# Fitting a nanobody to a RelE/ParE family toxin, edit by edit

A surface that mixes acidic and greasy side chains poses an awkward chemical problem. Its carboxylates are costly to take out of water, while the nonpolar groups beside them gain from being covered. Our target, a type II toxin-antitoxin system RelE/ParE family toxin from Gammaproteobacteria, presents such a site: helices bearing aspartates, histidines and a tryptophan, next to a largely nonpolar N-terminal stretch.

The target sequence: MTLLYTFHPLADAKQDEIWHYTYQQWGMQQADKYIDGLHAILQTVAENMKHPKVRSLPPEVTTGVFFVHYGKHYVFFRRAAEHLPEHIQVLTILHDNMDIPARVKEDLDALEQDWGDNFIHE

The starting binder, a 118-residue nanobody (VHH): ELQLVESGGGLVQAGGSLTVSCAASGFPLRHRNMGWSRQAPGKERELVAYIYFNGLTYYEDTVKGRFTISRDNAKNTLYLQMNSLKPEDTAMYYCARSNGSPNEFQYWGQGTQVTVSG

Predicted complex (target, then binder):
């Protein structure tokens, strides 16, 4: 089994927030279904980065960051380092109602300060 | 409310087998990275086994081939099957949820004691 995508701790926390919010509003079945769909689209884009839904952030914001829109969220990711087994790493997830340009910049700046190798070797 | 509750620890003879369990509530295991760590008397807590959300696993060298981490997503339960147990495996075993890094855990259970005699 190959691990095609992973989550940065920031994105993992966003995934947790999304599940809890959805659970509170619509219950466990809807929360599970929404997160299952998130993982399905991530699997799809990890297998094919040329998928029509994959977009790039403008170079003036950053280089090498891509995104897809899923449900009510934008999912931001980057290609994994070549020595790692996964294809992509999810960086953050932002809700449609946020000031996306401002918030993506904030999150990417925070990632550059705190990001370390979060994958186990082997 | 997030909870991890370990069970199944006990006293076992050297060469024996034991399975410990971790019942999770407040989140679905199938989307999270999980691990088992252990702490022997007078030692620091150490990662024993780790499972990614997609089922990929990692084991500490001294348990590789003897221990198996697994989960039952329908029961929301994490397992550690321990075979060919040795006295040096004696420790408090902790279930934990990872934040995506195998050395960074957000939530811990209270632990279950495994004692290997003989």
């Amino acid at each position: 089994m190959t691990l095609l995508y992973t989550f940065h701790p920031l994105a993992d926390a966003k995934q947790d927030e999304i599940w809890h919010y959805t659970y509170q509003q619509w219950g466990m079945q809807q929360a599970d279904k929404y997160i299952d769909g998130l993982h399905a689209i991530l699997q799809t884009v990890a297998e094919n980065m040329k998928h029509p839904k994959v977009r790039s952030l403008p170079p003036e914001v950053t280089t090498g960051v891509f995104f897809v829109h899923y449900g009510k969220h934008y999912v931001f990711f980057r290609r994994a380092a070549e020595h790692l087994p996964e294809h992509i790493q999810v960086l953050t997830i932002l809700h449609d109602n946020m000031d996306i340009p401002a918030r993506v910049k904030e999150d990417l700046d925070a990632l550059e300060q705190d990001w370390g190798d979060n994958f186990i070797h082997e | 409310e997030l909870q991890l509750v370990e069970s199944g620890g006990g006293l076992v003879q050297a060469g024996g087998s034991l399975t410990v369990s971790c019942a999770a509530s407040g989140f679905p295991l199938r989307h999270r990275n999980m691990g088992w760590s252990r702490q022997a008397p007078g030692k620091e807590r150490e990662l024993v086994a780790y499972i990614y959300f997609n089922g990929l696993t990692y084991y500490e060298d001294t348990v590789k081939g003897r221990f198996t981490i697994s989960r039952d997503n329908a029961k929301n339960t994490l397992y550690l099957q321990m075979n060919s147990l040795k006295p040096e495996d004696t420790a408090m075993y902790y279930c934990a949820r990872s934040n995506g890094s195998p050395n960074e855990f957000q939530y811990w259970g209270q632990g279950t004691q495994v004692t290997v005699s003989g």

All structures here are computed, and every change in binding is a model's prediction rather than a measurement. Residues are numbered sequentially along each chain, without an antibody numbering scheme.

At the start, the binder's CDR1 loop lies against the target's helices, CDR2 meets the N-terminal stretch, and CDR3 reaches target P9, D16 and the C-terminal tail. Each variant makes one edit to the reference, meaning the best design so far, and is compared with it.

## P28R

P28R is predicted to be favorable against the toxin. The proline in CDR1 rests on target W19. Arginine keeps that contact, extends to target M28 and D32, and forms a salt bridge with D32. Its hydrocarbon stem and charged tip plausibly suit a spot where an aromatic ring lies near a carboxylate. This variant becomes the reference.

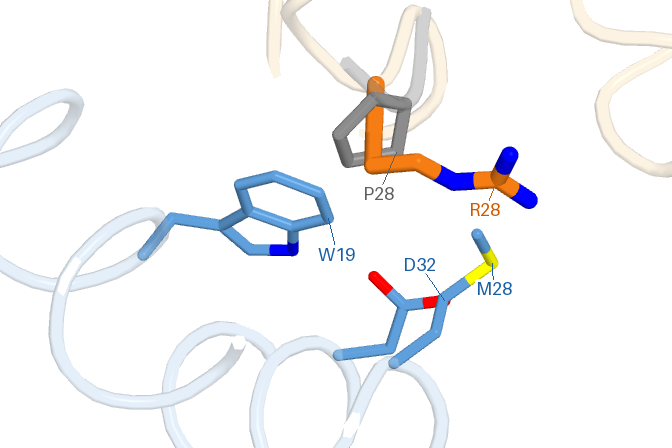
P28R beside target W19, M28 and D32, with the old side chain gray, the new one orange and target residues blue. These views use one predicted model apiece and draw its polar contacts as dashes; the text counts only contacts that most of the models share.

## F53I

F53I is likely an improvement. In CDR2, phenylalanine lies against target L3, Y5 and H39, and isoleucine keeps L3 and H39 while letting go of Y5. Elsewhere, binder H31 gains packing and a hydrogen bond to the backbone of target D32, and binder R32 gains a hydrogen bond to target Q15. The smaller side chain may let CDR1 settle more closely. The edit is carried forward.

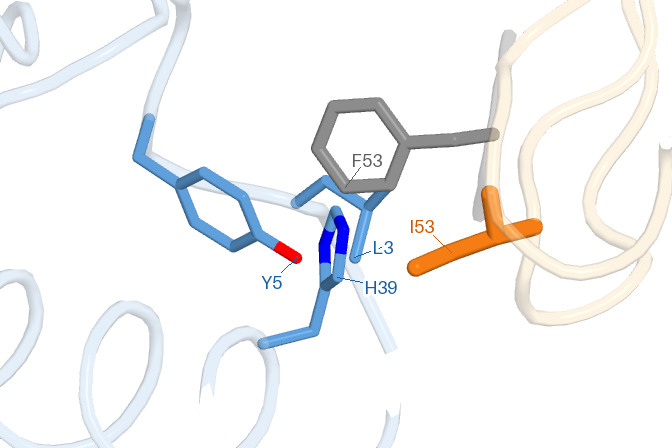
F53I with target L3, Y5 and H39.

## F27M

Against the toxin, F27M makes for a worse predicted binder. Both side chains at this CDR1 position only graze target D16, so the contacts do not explain the loss. The ring may help support the loop from within. The reference keeps F27.

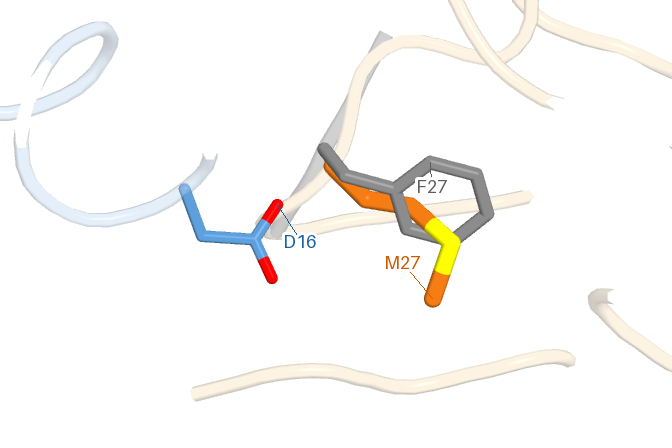
F27M near target D16.

## G26Y

The computed effect of G26Y is favorable. The glycine in CDR1 offers only a backbone hydrogen bond to target H20. Tyrosine preserves that bond and lays its side chain against target D16 and H20. The gain probably comes from covering helix surface that glycine cannot reach. Y26 joins the reference.

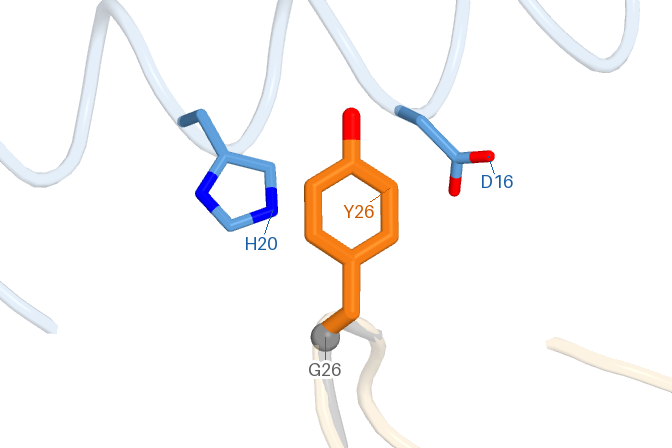
G26Y alongside target D16 and H20.

## I53Y

I53Y is likely a setback. Tyrosine retains the contacts with target L3 and H39 and adds both packing and a hydrogen bond to target Y5. Extra contacts need not mean a better fit: both aromatic residues tried here trail isoleucine, which suggests that a ring is too bulky for this spot. I53 stays.

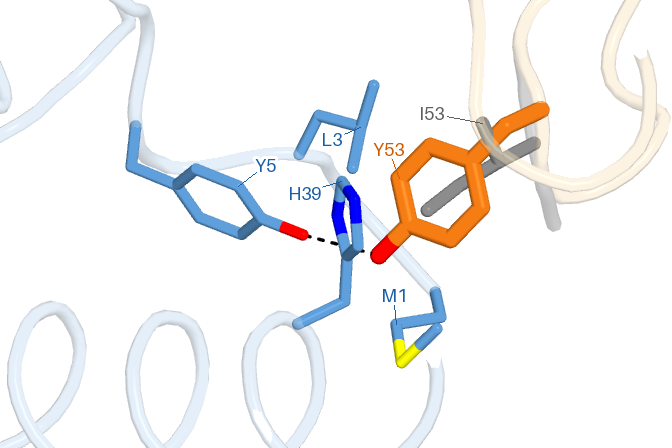
I53Y among target M1, L3, Y5 and H39.

## L56T

L56T leaves predicted binding essentially unchanged. Leucine and threonine at this CDR2 position each just brush target M1, and binder Y52 picks up a contact with target T2. A side chain at the rim of the interface can apparently become smaller and more polar at little cost. The reference retains L56.

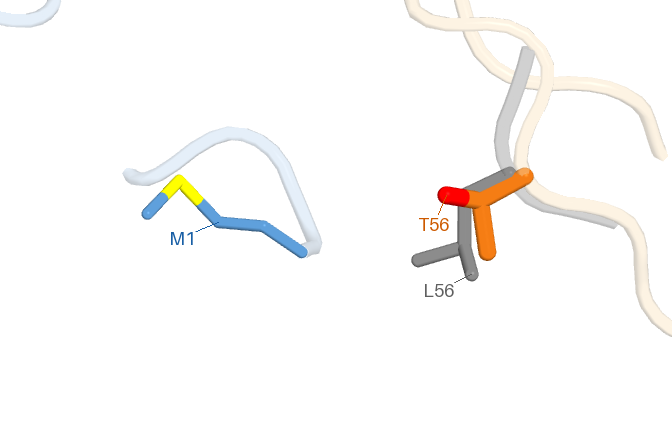
L56T next to target M1.

## R30H

R30H is modelled as strongly unfavorable. The CDR1 arginine leans on target D32 and forms a salt bridge with target D36, whereas histidine hardly reaches either. Binder H31 also loses its hydrogen bond to the target D32 backbone, binder I53 leaves target H39, and binder Y52 trades target L3 for T2. Shorter and mostly neutral, histidine seems a poor partner for these aspartates. R30 stays.

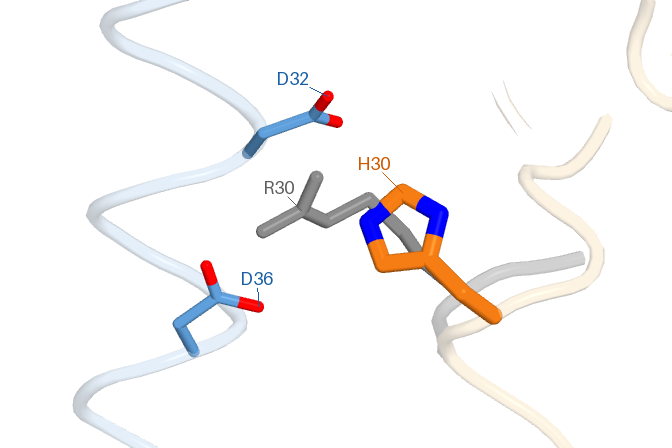
R30H with target D32 and D36.

## R28S

R28S is likely a major setback. Serine still touches target W19, but a hydrogen bond replaces the salt bridge to target D32. Binder Y26 and R32 lose their hydrogen bonds to target H20 and Q15, respectively, and binder Y52 comes off target L3. A small neutral group appears unable to anchor the loop as arginine does, and the edit is dropped.

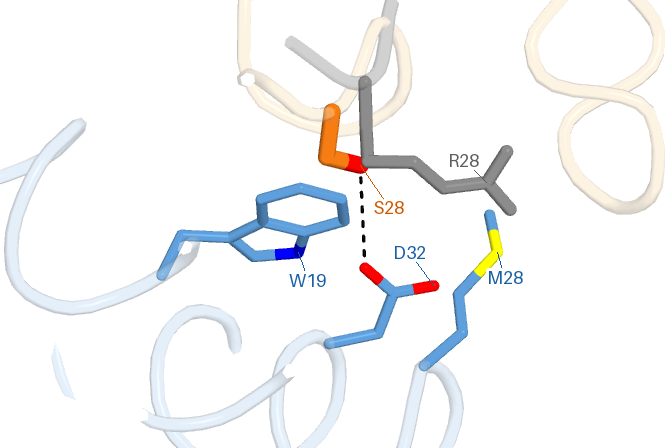
R28S beside target W19, M28 and D32.

## R28H

R28H is expected to make a worse binder. Histidine sits against target W19, M28 and D32 and hydrogen bonds to D32, but it forms no salt bridge. Binder R30 now pairs with that aspartate, while the backbone of binder Y26 loses its bond to target H20. Ample packing does not seem to replace a positive charge at position 28. The reference keeps arginine.

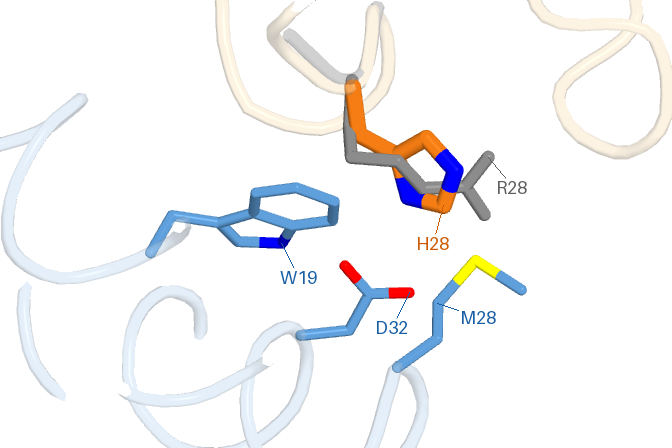
R28H and target residues W19, M28 and D32.

## N54G

The prediction for N54G is unfavorable. The CDR2 asparagine hydrogen bonds to the backbone of target M1 and rests against target L3. Glycine keeps only a glancing contact with M1, and neighboring binder I53 loses target H39. Removing the amide, and perhaps loosening the loop, would account for the decline. N54 remains.

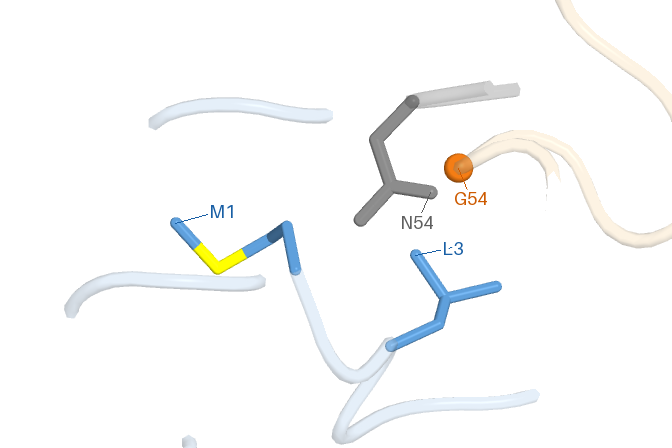
N54G near target M1 and L3.

## R30P

R30P is likely a step backward. Proline makes no lasting contact with the toxin, giving up the packing on target D32 and the salt bridge to target D36. Binder H31 again loses its bond to the target D32 backbone. Both replacements of R30 point to the value of a long cationic side chain here, so the reference is unchanged.

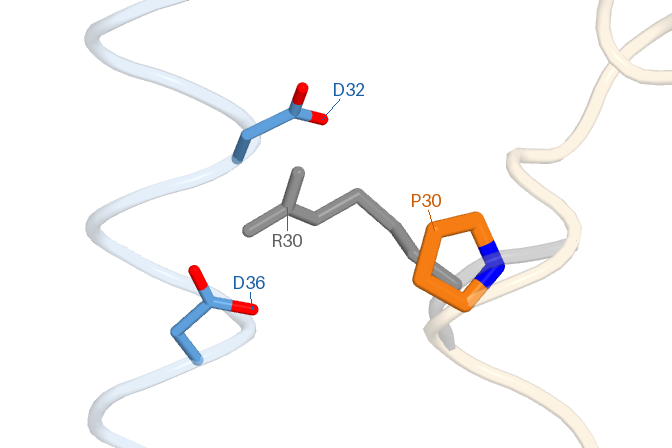
R30P alongside target D32 and D36.

## F27M with Y26 in place

On the current reference, F27M again makes for a worse predicted binder. The faint contact with target D16 disappears, and adjacent binder Y26 stops packing against that same residue. This fits the idea that F27 helps position its neighbors, although the contacts cannot prove it. Phenylalanine stays.

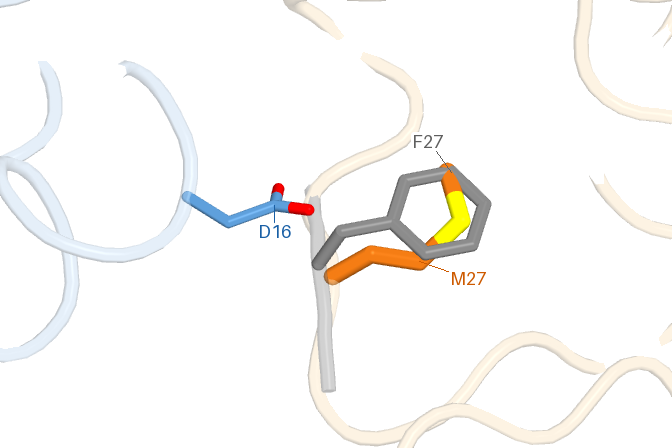
F27M shown with target D16.

## N99L

N99L comes out as favorable in the prediction. The CDR3 asparagine bonds to the backbone of target F7 through both its own backbone and its side chain. Leucine keeps the backbone pairing and exchanges the side-chain bond for packing on target F7, P9 and D12. The backbone of binder H31 also gains a hydrogen bond to target H39, and binder Y52 meets target T2. Covering this largely nonpolar patch seems worth more than the lost bond. L99 enters the reference.

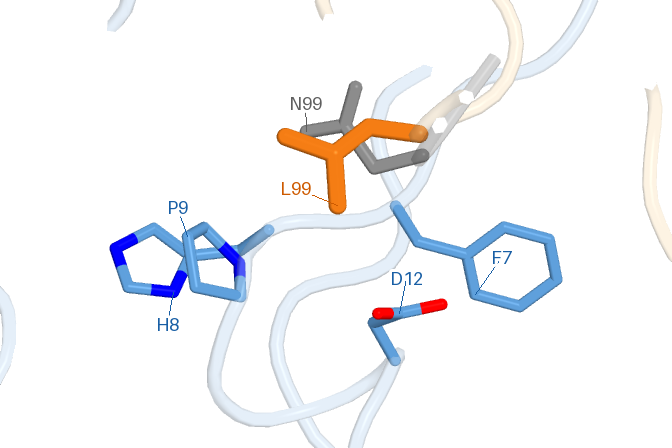
N99L among target F7, H8, P9 and D12.

## R28M

R28M is likely a severe setback. The binder's new methionine touches target D32 but loses both the salt bridge and the contact with target W19. Binder H31 also gives up its hydrogen bonds with target H39 and the D32 backbone. Methionine is long and flexible like arginine, so the result suggests that reach without charge is not enough. R28 is retained.

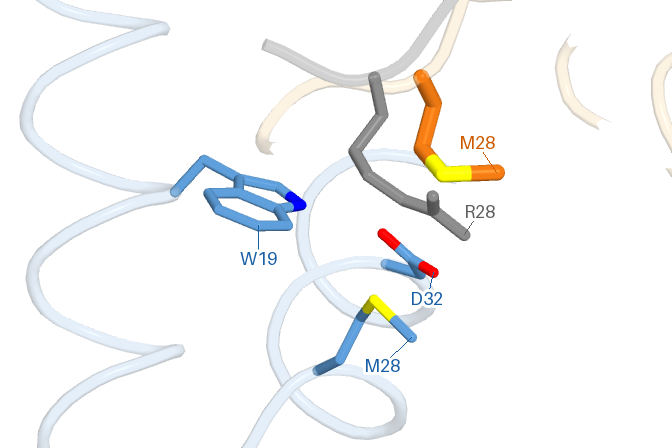
Binder edit R28M with target W19, M28 and D32.

## Y52Q

Y52Q makes for a binder of about the same predicted strength. The CDR2 tyrosine covers target T2 and L3, while glutamine keeps L3 and hydrogen bonds to the backbone of target M1. Binder N54 gains a contact with target L3, as does binder S101 with target E86. The gains and losses may simply cancel, and the reference keeps Y52.

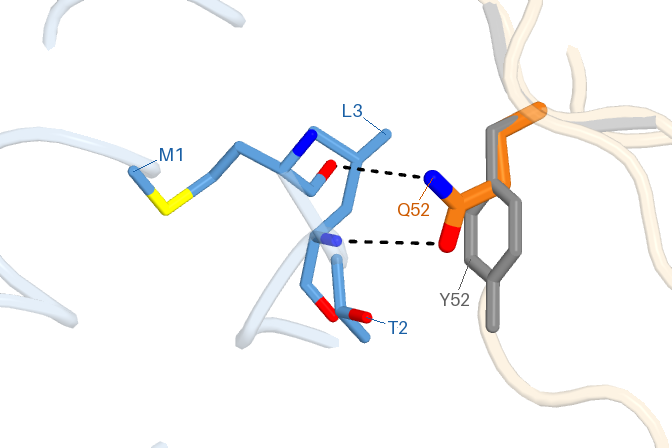
Y52Q beside target M1, T2 and L3.

## R32H

R32H has no clear effect on modelled binding. This CDR1 arginine forms salt bridges with target D12 and D16, hydrogen bonds to target Q15 and the D12 backbone, and lies against Q15. Histidine only skims these residues, and binder Y26 loses its packing on D16. The contacts do not explain why so much can go at so little cost. Binder R32 stays.

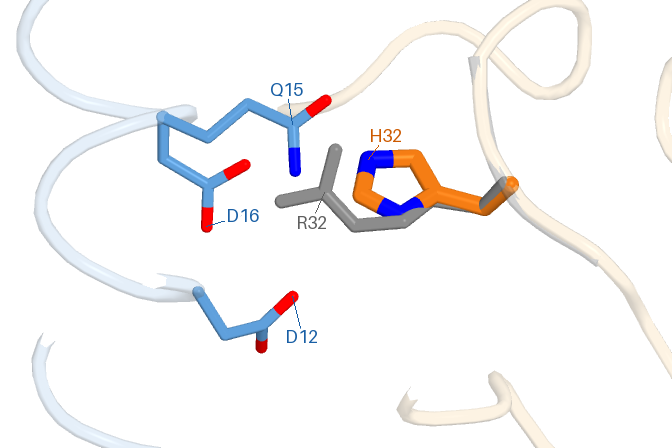
R32H with target D12, Q15 and D16.

## Y107F

Y107F is likely a wash. With or without its hydroxyl, this CDR3 ring makes only marginal contact with target D12. The hydroxyl therefore seems to contribute little to the interface, and the edit is not carried forward.

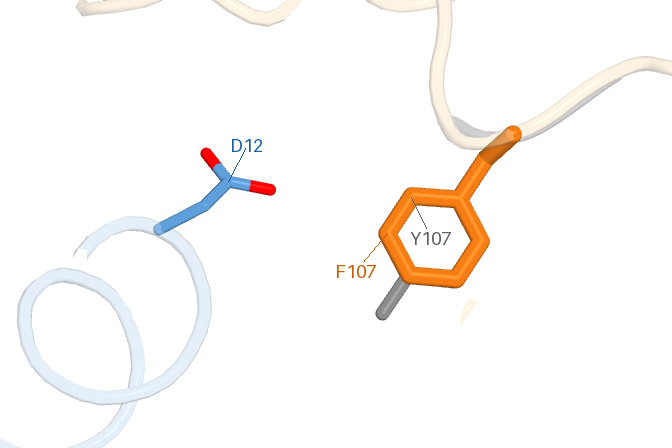
Y107F near target D12.

## I53L

Against the toxin, I53L is predicted to give an equivalent binder. Leucine sits on target L3 and H39 just as isoleucine does. Taken with the phenylalanine and tyrosine results, this suggests that a medium aliphatic side chain matters more than where it branches. The reference holds on to I53.

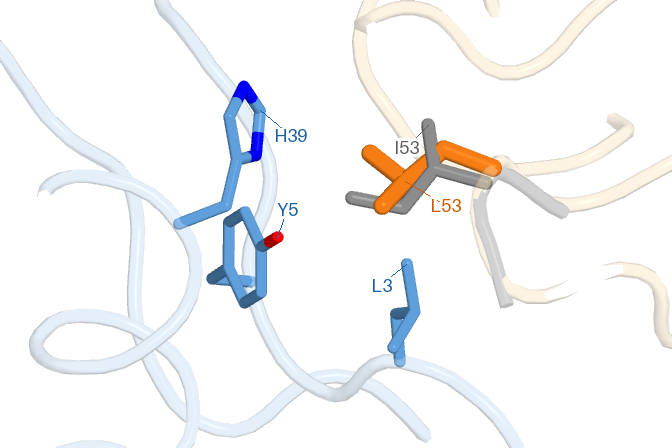
I53L alongside target L3, Y5 and H39.

## N33V

N33V is computed to be strongly unfavorable. The CDR1 asparagine scarcely meets target L3. Valine packs against it, but binder L99 loses its packing on target F7. That exchange alone hardly explains so large a drop. Asparagine may help organize the binder's loops in a way that a branched nonpolar residue cannot. N33 stays.

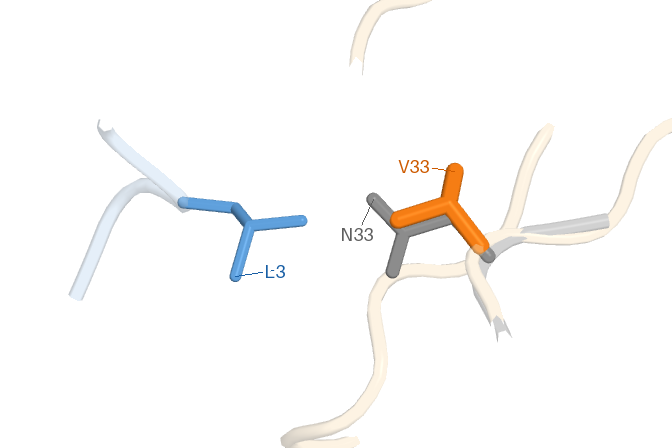
N33V next to target L3.

## The final design: G26Y/P28R/F53I/N99L

The best design overall is the reference established by N99L. It carries G26Y/P28R/F53I/N99L, has a confidently modelled interface, and is predicted to bind far better than the start.

Its sequence: ELQLVESGGGLVQAGGSLTVSCAASYFRLRHRNMGWSRQAPGKERELVAYIYINGLTYYEDTVKGRFTISRDNAKNTLYLQMNSLKPEDTAMYYCARSLGSPNEFQYWGQGTQVTVSG

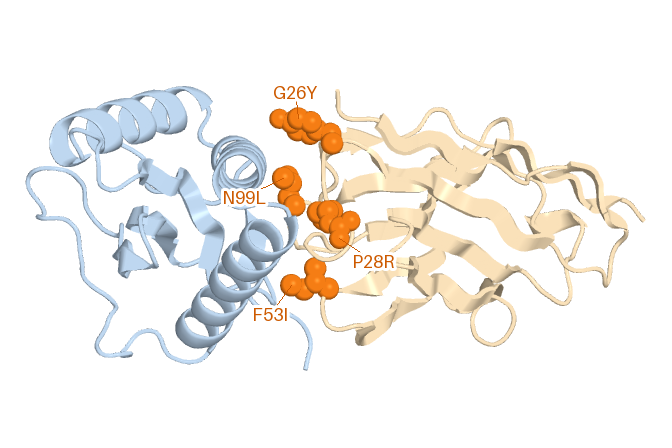
The whole final complex, with the target pale blue, the binder pale orange and the side chains that differ from the start as orange spheres.

## What this target wants from a binder

The predictions favor long, positively charged side chains facing target D32 and D36. Binder R28 pairs with D32 while covering target W19, and binder R30 pairs with D36. Every replacement tried at either position fares worse. Salt bridges are not all equally valuable, however: binder R32 and R97 both meet target D12 and D16, yet R32 can become histidine with little predicted change.

Around those charges, the predictions favor packing groups of suitable size. That means tyrosine at binder position 26 against target D16 and H20, isoleucine or leucine at 53 against target L3 and H39, and leucine at 99 over target F7 and P9. Asparagine at binder position 54 supplies a hydrogen bond to the target's N-terminal backbone. Binder H31 is also closely engaged, though no variant tests it, while positions 52, 56 and 107 tolerate the edits tried.

The predictions argue against removing the charge at binder position 28 or 30, placing an aromatic ring at 53, or trimming 54 to glycine. They also favor keeping binder F27 and N33, which hardly touch the toxin but may hold the contacting loops in shape.